# Nanobody substitutions against RsmD

The target was the 16S rRNA (guanine(966)-N(2))-methyltransferase RsmD from Eubacteriales.

Target sequence: MLRVIGGTARGVPLKSPDPKNTRPTMDRTKESLFNILMPYISDARVLDLFSGSGSLGIESLSRGAKEAVFVDNSKHCRNIIIENLKKTKLEDHSTVIVLDVFKAIKLLSKRNAKFDIIFMDPPYNMNFVAKTIQNIVEFDIIAEEGIIACEHHVNEQPPDSVGCLRKVRTKDYGETIYSFYVRQS

Starting nanobody (VHH), numbered sequentially along the chain: EVQLQASGGGFVQPGGSLRLSCAASGYTLSTYGMGWFRQAPGKEREFVSAISSGGGRRTYYADSVKGRFTISRDNSKNTVYLQMNSLRAEDTATYYCAPAKYSFLFPEAESYAYWGQGTQVTVSS

Computed backbone of the complex, before any changes:
Amino acid sequence: MLRVIGGTARGVPLKSPDPKNTRPTMDRTKESLFNILMPYISDARVLDLFSGSGSLGIESLSRGAKEAVFVDNSKHCRNIIIENLKKTKLEDHSTVIVLDVFKAIKLLSKRNAKFDIIFMDPPYNMNFVAKTIQNIVEFDIIAEEGIIACEHHVNEQPPDSVGCLRKVRTKDYGETIYSFYVRQS
Amino acid sequence: EVQLQASGGGFVQPGGSLRLSCAASGYTLSTYGMGWFRQAPGKEREFVSAISSGGGRRTYYADSVKGRFTISRDNSKNTVYLQMNSLRAEDTATYYCAPAKYSFLFPEAESYAYWGQGTQVTVSS
């Protein structure tokens, strides 16, 4: 059962669009990921791309993020994200956008949005990792001290760099890997 | 050549205070985030605190030092400080300062470079 691990909504169960996901692995992954991000969560502006259940954006809000924007092109996922936001009482700090991620990035850029933390879990087989990061850079929606946390399968090889961003960390959670992209000083 | 100098260590009794300084010559620190780390004998370097570039709008502290230590910077003196209050025996270590490699301030030593000589802090009665 997917749930919030820390913060004000700790322990609240979250609905998932894929009931086959393993629960214990998700808990350990979220805890490890948020230990890395913890210094920057408070008052952060968070973007949750390919959001699915909204788990990472909701976890961020529970731990004190200022706001989170959730993007998924599926109405089914939107309904799940909204249900989870109500259960956690975090909807007042949230925006949910049902739109193709690339169109959403362009829209957010036109609104002059900048994000401190960007989560992304693009589909495995589409070379979307590089394309998504390229769009984030091109449309300038990452804050100066921002970070991209990119979830991908162990069989994927995300690029070492995309524009001004460099892959600086990889955390291996078994079949799921997170790669982290930041600007070099 | 980068020359980073940590200073201000010494012997202090529990409950006492020290202020550490991290200064550089030939190197403008204001363009970098800066971190303080410490290392006790037989242990790995441990994150203590970090401060963002420029005016230092963001500061970050390890849980073990929150409320007791304060990081700051004075860019006119090209110097970063660590004010250490309410010192405890477990704070005994060699303290190091280093600039961050990335705009995001990771709490891991691998994200910092140009380690200079440390300064010894010893807290004992």
């Amino acid at each position: 059962m997917l749930r919030v691990i820390g913060g004000t909504a700790r322990g609240v169960p979250l609905k998932s669009p894929d009931p086959k996901n393993t629960r214990p692995t998700m808990d350990r992954t979220k805890e490890s990921l948020f230990n890395i991000l913890m210094p920057y969560i408070s008052d952060a502006r968070v973007l949750d791309l390919f959001s699915g259940s909204g788990s990472l954006g909701i976890e961020s809000l529970s731990r004190g993020a200022k706001e989170a924007v959730f993007v998924d092109n599926s109405k089914h996922c939107r309904n799940i994200i909204i249900e989870n936001l109500k259960k956690t009482k975090l909807e007042d700090h949230s925006t949910v956008i049902v739109l193709d991620v690339f169109k959403a990035i362009k829209l957010l850029s036109k609104r002059n949005a900048k994000f401190d933390i960007i989560f992304m879990d693009p589909p495995y087989n589409m070379n979307f990792v590089a394309k998504t990061i390229q769009n984030i850079v091109e449309f300038d929606i990452i804050a100066e001290e921002g970070i991209i946390a990119c979830e991908h399968h162990v069989n994927e090889q995300p690029p070492d760099s995309v524009g001004c961003l460099r892959k600086v960390r990889t955390k291996d959670y078994g079949e799921t890997i997170y790669s982290f992209y930041v600007r070099q000083s | 050549e980068v020359q980073l100098q940590a200073s201000g260590g010494g012997f202090v009794q529990p409950g006492g205070s020290l202020r550490l300084s991290c200064a550089a010559s030939g190197y403008t620190l204001s363009t970098y985030g800066m971190g303080w780390f410490r290392q006790a004998p037989g242990k790995e370097r441990e994150f203590v605190s970090a401060i963002s570039s420029g005016g230092g709008r963001r500061t970050y502290y390890a849980d073990s030092v929150k409320g007791r230590f304060t990081i700051s910077r004075d860019n006119s003196k090209n110097t970063v400080y660590l004010q250490m209050n309410s010192l405890r025996a477990e704070d005994t270590a060699t303290y190091y300062c280093a600039p961050a490699k990335y705009s995001f301030l990771f709490p891991e030593a691998e994200s910092y470079a140009y380690w200079g000589q440390g300064t010894q802090v010893t807290v004992s009665s």

All structures and binding outcomes here were predicted by computation, and none was measured.

## Trial 1: Y32P

With Y32P, predicted binding held roughly steady. Proline replaced an aromatic side chain in the binder's CDR1, but neither version could be placed reliably on the target, so there were no contacts to compare. The starting design remained the reference, the best design so far.

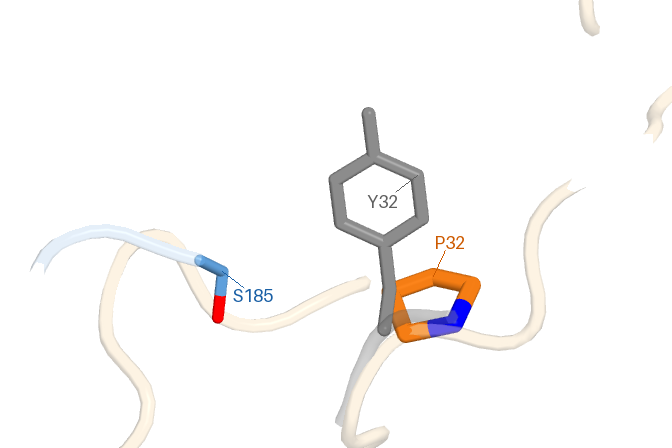
Y32P is shown with target S185, with the old side chain in gray, the new one in orange and the target in blue. These views use one predicted model apiece and draw its polar contacts as dashes; the description keeps to bonds found in a majority of the models.

## Trial 2: L105V

The predicted effect of L105V on binding, judged against the reference, was a reduction. Valine put a shorter, beta-branched side chain in CDR3. The binding pose was uncertain before and after, leaving the loss unexplained, and the substitution was dropped.

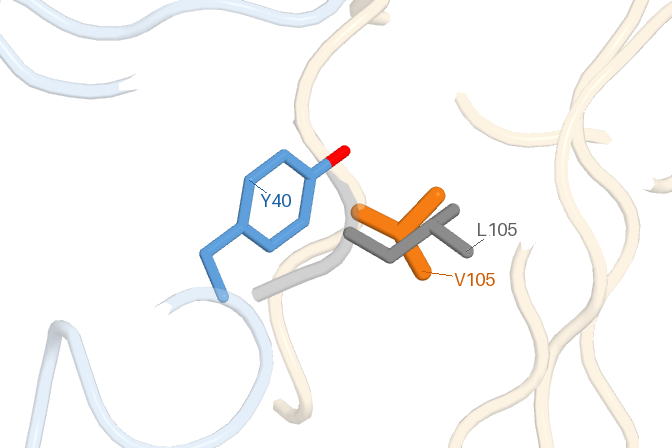
L105V is shown with target Y40.

## Trial 3: F106V

If F106V was made in this binder, predicted binding went down. Removing the CDR3 ring reduced the hydrophobic surface on offer, but without a dependable pose for either design, no particular contact could be blamed. The reference stayed unchanged.

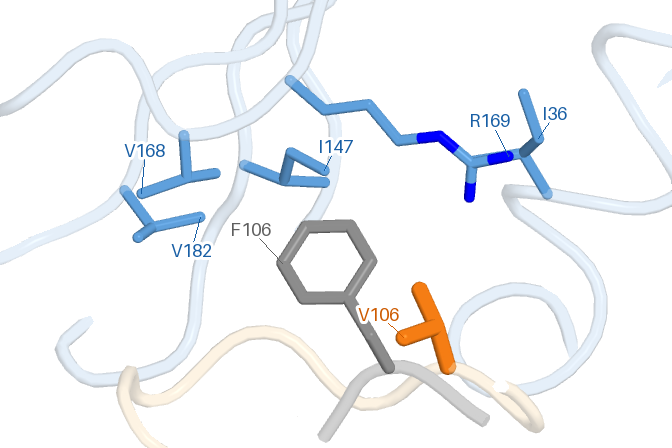
F106V is shown with target I36, I147, V168, R169 and V182.

## Trial 4: Y32P + A100S + S103L + L105P

When Y32P + A100S + S103L + L105P was applied, predicted binding strengthened, and a defined pose emerged. In CDR3, L103 packed against target E144, E145, R183 and S185, while its backbone hydrogen-bonded to the R183 backbone and to S185. Binder P105 rested on target Y40 and hydrogen-bonded to it through the backbone. Binder S100 only grazed target S185, and P32 made no consistent contact.

Leucine may have supplied packing surface while proline stiffened the loop, although this trial could not divide the credit. All four substitutions entered the new reference.

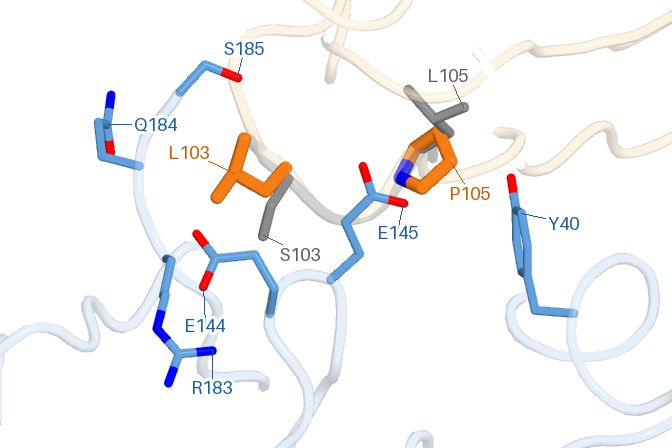
S103L and L105P are shown with target Y40, E144, E145 and R183 to S185.

## Trial 5: G33P

With G33P, predicted binding improved. The CDR1 glycine had made no lasting contact, and proline only brushed target S185. Elsewhere, packing against target R169 passed from binder E108 to F106. With so little direct contact, the gain may have come from restricting a flexible backbone next to P32. The variant became the reference.

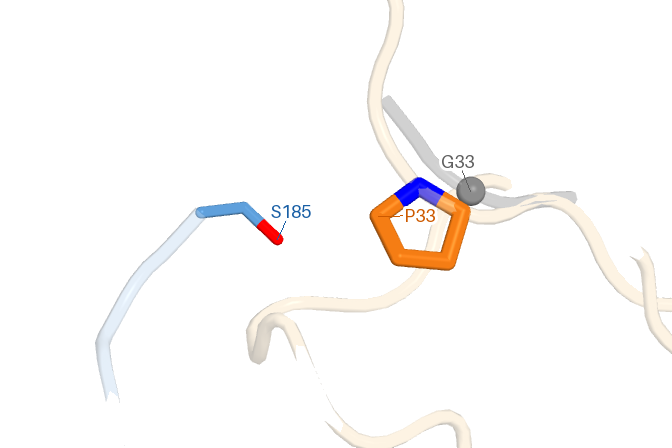
G33P is shown with target S185.

## Trial 6: K101L + L103H + F106I + E110W

The effect of K101L + L103H + F106I + E110W was a large reduction in predicted binding, and the pose became uncertain. All four CDR3 residues had touched the target. Binder K101 and L103 had formed backbone hydrogen bonds with target S185 and R183, respectively. Binder F106 had covered a hydrophobic patch of target I36, I147, V168, F180 and V182, and binder E110 had formed a salt bridge with target R169. No single substitution could be held responsible, and the set was discarded.

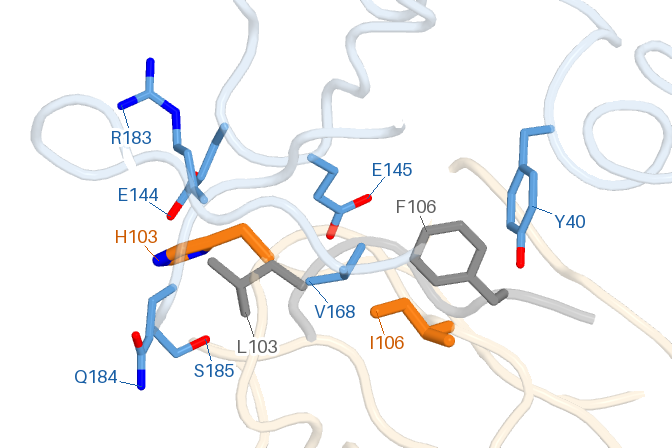
L103H and F106I are shown with target Y40, E144, E145, V168 and R183 to S185.

## Trial 7: Y102I

If Y102I was made, predicted binding fell sharply and no reliable pose remained. The CDR3 tyrosine had lain against target V168, V182 and Q184, with a backbone hydrogen bond to S185. Isoleucine was still hydrophobic, so the loss suggested that the site needed the reach or flat face of the ring. The reference kept Y102.

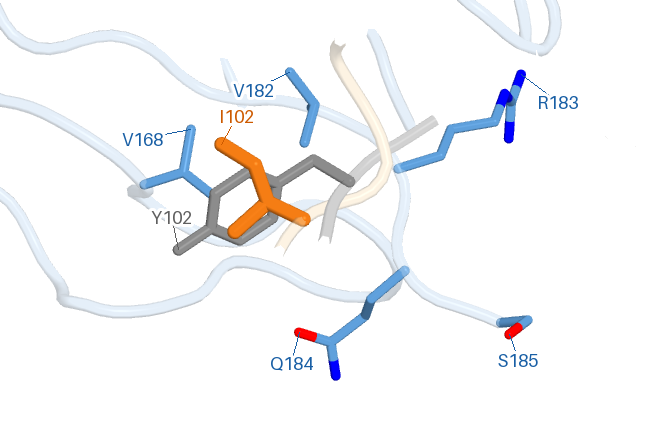
Y102I is shown with target V168 and V182 to S185.

## Trial 8: R58T

When R58T was applied, modelled binding weakened. The arginine in CDR2 had formed a salt bridge with target D116, whereas the short, neutral threonine found no stable contact. Losing that charge pair was the likely cost, and R58 was retained.

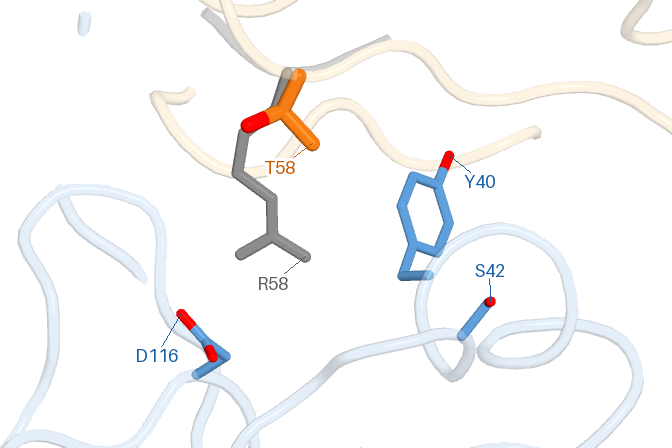
R58T is shown with target Y40, S42 and D116.

## Trial 9: E108L

With E108L, predicted binding improved. The CDR3 glutamate had formed salt bridges with target R169 and K171, while leucine had no persistent target contact. Binder F106, E110 and S111 also lost packing or hydrogen bonding with target R169, and binder R58 came close to the like-charged target R45.

These contacts did not explain the gain, though they suggested that the salt bridges at this edge were dispensable. E108L was carried into the reference.

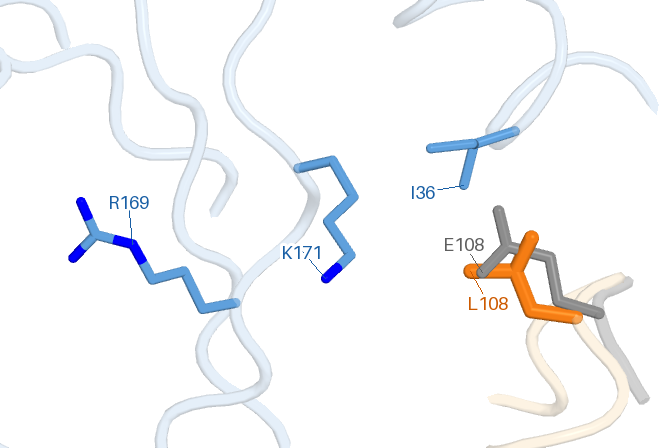
E108L is shown with target I36, R169 and K171.

## Trial 10: R58N + S100K + L103P + F104W

The predicted effect of R58N + S100K + L103P + F104W was a steep drop in binding, with no trustworthy pose. R58N removed the charge that had paired with target D116, and S100K added bulk where the binder backbone had bonded to target S185. Proline at 103 lacked the backbone NH that could donate a hydrogen bond to target R183. F104W enlarged a ring that had sat against target Y40, I147 and V182. Any of these could have contributed, and none was kept.

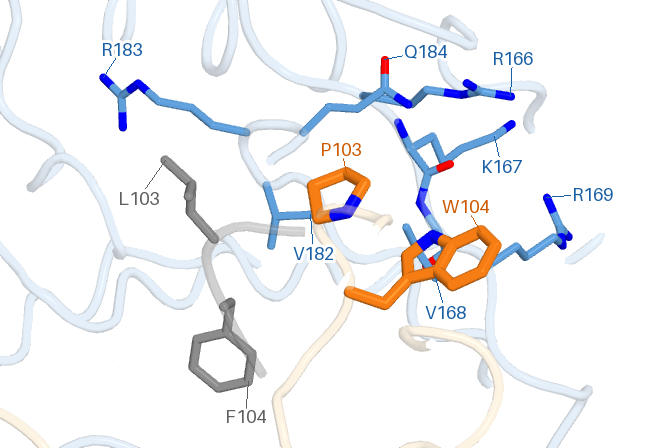
F104W and L103P are shown on the earlier design's pose, with target R166 to R169 and V182 to Q184.

## Trial 11: F106L

If F106L was made, predicted binding went up. Phenylalanine had touched target I36, I147, V168, F180 and V182, and leucine kept only V168 and F180. However, binder Y102 gained packing on target R183 and binder F104 on target G146, while binder P105 lost its packing on target Y40.

Leucine may have let the neighboring CDR3 residues settle more favorably. Smaller size alone was an unlikely explanation, since valine had fared worse in the starting design. This variant became the reference.

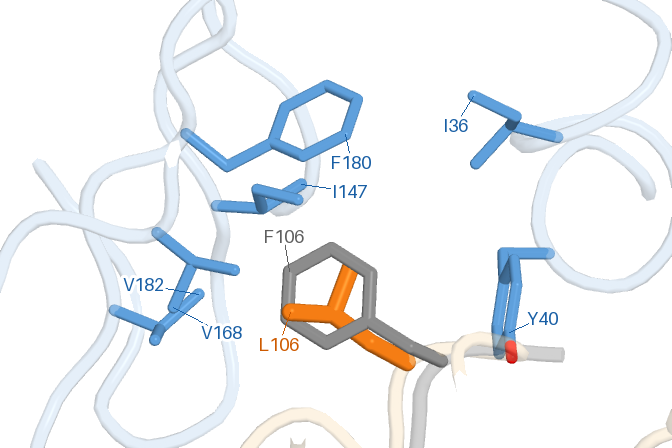
F106L is shown with target I36, Y40, I147, V168, F180 and V182.

## Trial 12: S100H

When S100H was applied, predicted binding weakened greatly. Histidine preserved the backbone hydrogen bond to target S185, and binder P105 regained packing on target Y40, so the contacts did not account for the loss. The larger side chain may have fitted poorly within the binder's own loop. S100 was retained.

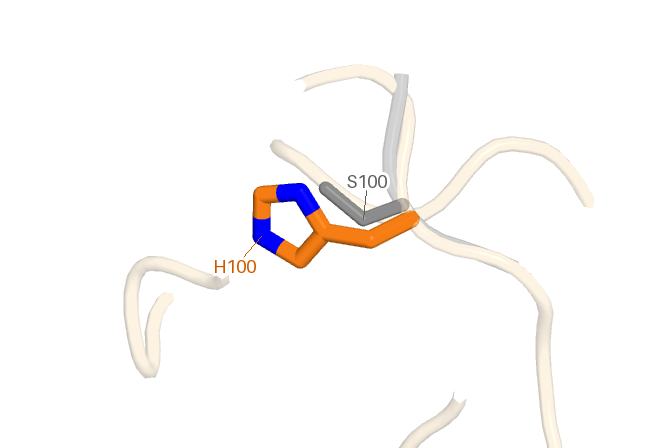
S100H is shown with no target residue near enough to be drawn.

## Trial 13: P105A

With P105A, predicted binding weakened markedly. The backbone hydrogen bond to target Y40 survived, and binder F104 even gained packing on target E145. As no contact was lost, proline's value probably lay in holding CDR3 in shape, which the more flexible alanine would do less well. The reference kept P105.

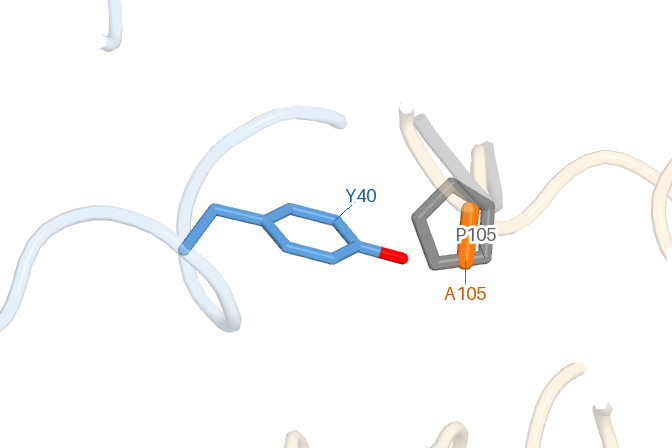
P105A is shown with target Y40.

## Trial 14: L103A

The effect of L103A, judged against the reference, was a large reduction in predicted binding. Alanine kept the backbone hydrogen bond and packing with target R183 but no longer packed on target E145 or S185. The backbone pairing apparently needed support from a longer side chain, and the substitution was rejected.

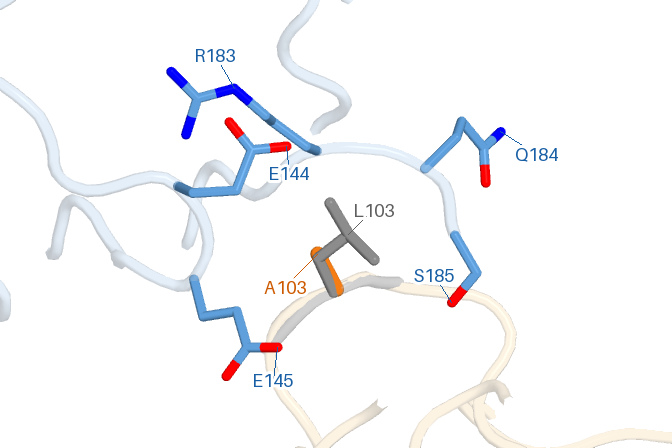
L103A is shown with target E144, E145 and R183 to S185.

## Trial 15: S53R + L103R + F104N + P105E

If S53R + L103R + F104N + P105E was made, predicted binding fell steeply and the model no longer settled on a pose. In CDR2, S53 had hydrogen-bonded to target E145. The other substitutions turned a nonpolar run of CDR3 polar or charged, including F104, which had packed on target Y40, G146, I147 and V182. Lost hydrophobic packing was a plausible cause, but the individual effects could not be separated. The reference stood.

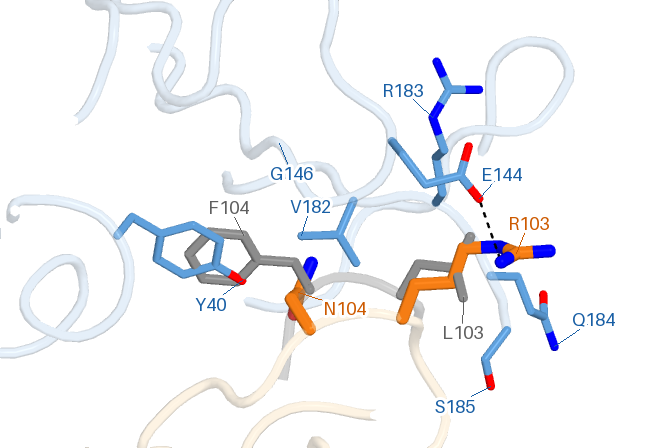
L103R and F104N are shown with target Y40, E144, G146 and V182 to S185.

## Trial 16: L103N

When L103N was applied, predicted binding weakened severely. Asparagine kept leucine's contacts with target R183, added a hydrogen bond to the backbone of target E144, and bonded through its own backbone to target S185. Like alanine, however, it lost the packing on E145 and S185. Extra hydrogen bonds seemed a poor trade for leucine's nonpolar bulk, even among polar neighbors. L103 stayed.

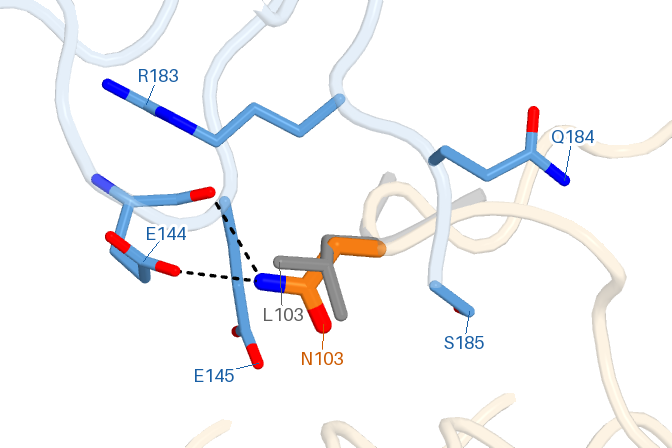
L103N is shown with target E144, E145 and R183 to S185.

## Trial 17: Y102V

With Y102V, predicted binding dropped sharply. Valine still touched target V182 and kept the backbone hydrogen bond to S185, but lost tyrosine's packing on V168, R183 and Q184. Binder K101 also came near the like-charged target R166. Together with Y102I, this suggested that a beta-branched aliphatic residue could not cover the surface the ring did. The substitution was dropped.

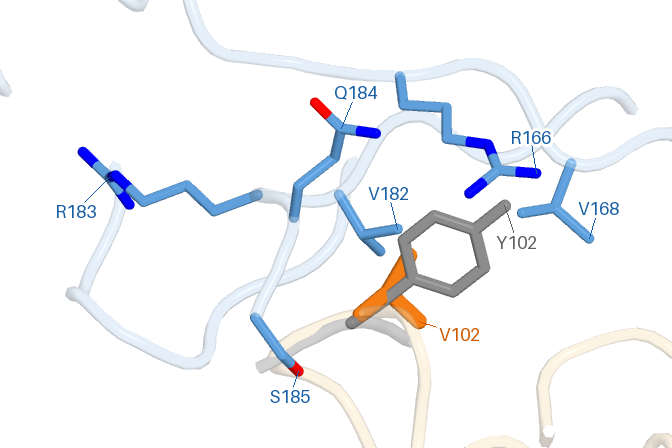
Y102V is shown with target R166, V168 and V182 to S185.

## Trial 18: P105W

The predicted effect of P105W was a large reduction in binding, and the pose became unreliable. Proline's backbone had hydrogen-bonded to target Y40. Tryptophan may have crowded that spot, but the similar decline with alanine pointed to lost backbone restraint as a shared cause. The reference was unchanged.

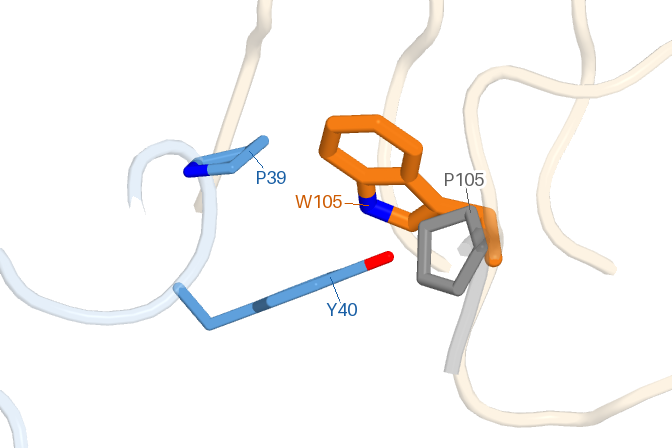
P105W is shown with target P39 and Y40.

## The resulting design

The best design overall came from trial 11 and carried Y32P + G33P + A100S + S103L + L105P + F106L + E108L. It was predicted to bind far better than the starting nanobody, with a confidently modelled interface.

Final sequence: EVQLQASGGGFVQPGGSLRLSCAASGYTLSTPPMGWFRQAPGKEREFVSAISSGGGRRTYYADSVKGRFTISRDNSKNTVYLQMNSLRAEDTATYYCAPSKYLFPLPLAESYAYWGQGTQVTVSS

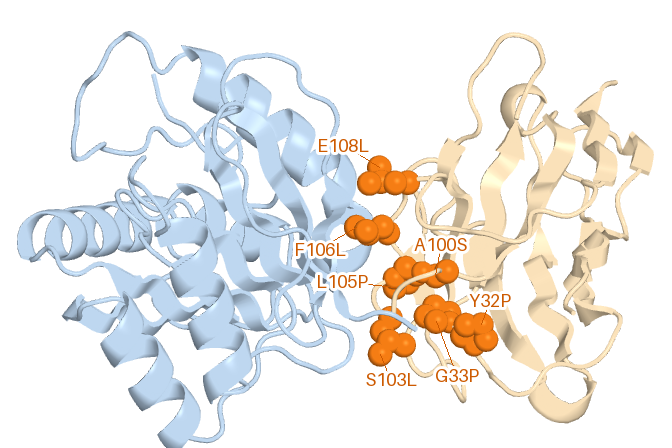
The whole final complex is shown with the target in pale blue, the binder in pale orange and the side chains that differ from the start as orange spheres.

## What this target wanted from a binder

The predictions favored an interface carried by CDR3 positions 100 to 107. Binder residues 100 to 103 made backbone hydrogen bonds with R183 and S185 at the end of the target chain, but side chains mattered too. The preferred ones were a small serine at 100, a tyrosine ring at 102 over target V168 and V182 to Q184, and a nonpolar leucine at 103.

Further along, the models favored proline at 105 beside target Y40 and leucine at 106 against target V168 and F180. Binder F104 and P107 added hydrophobic packing around target I36, Y40, I147 and V182, though neither was varied alone. Outside CDR3, they favored arginine at 58 opposite target D116 and proline at 33. Binder S53 bonded to target E145, and framework F47 and Y60 rested on target P39.

The predictions argued against histidine at 100, beta-branched residues at 102, small or polar residues at 103, and giving up the proline at 105. They also gave no reason to add contacts for their own sake: salt bridges from position 108 were expendable, and extra hydrogen bonds at 103 did not make up for lost packing.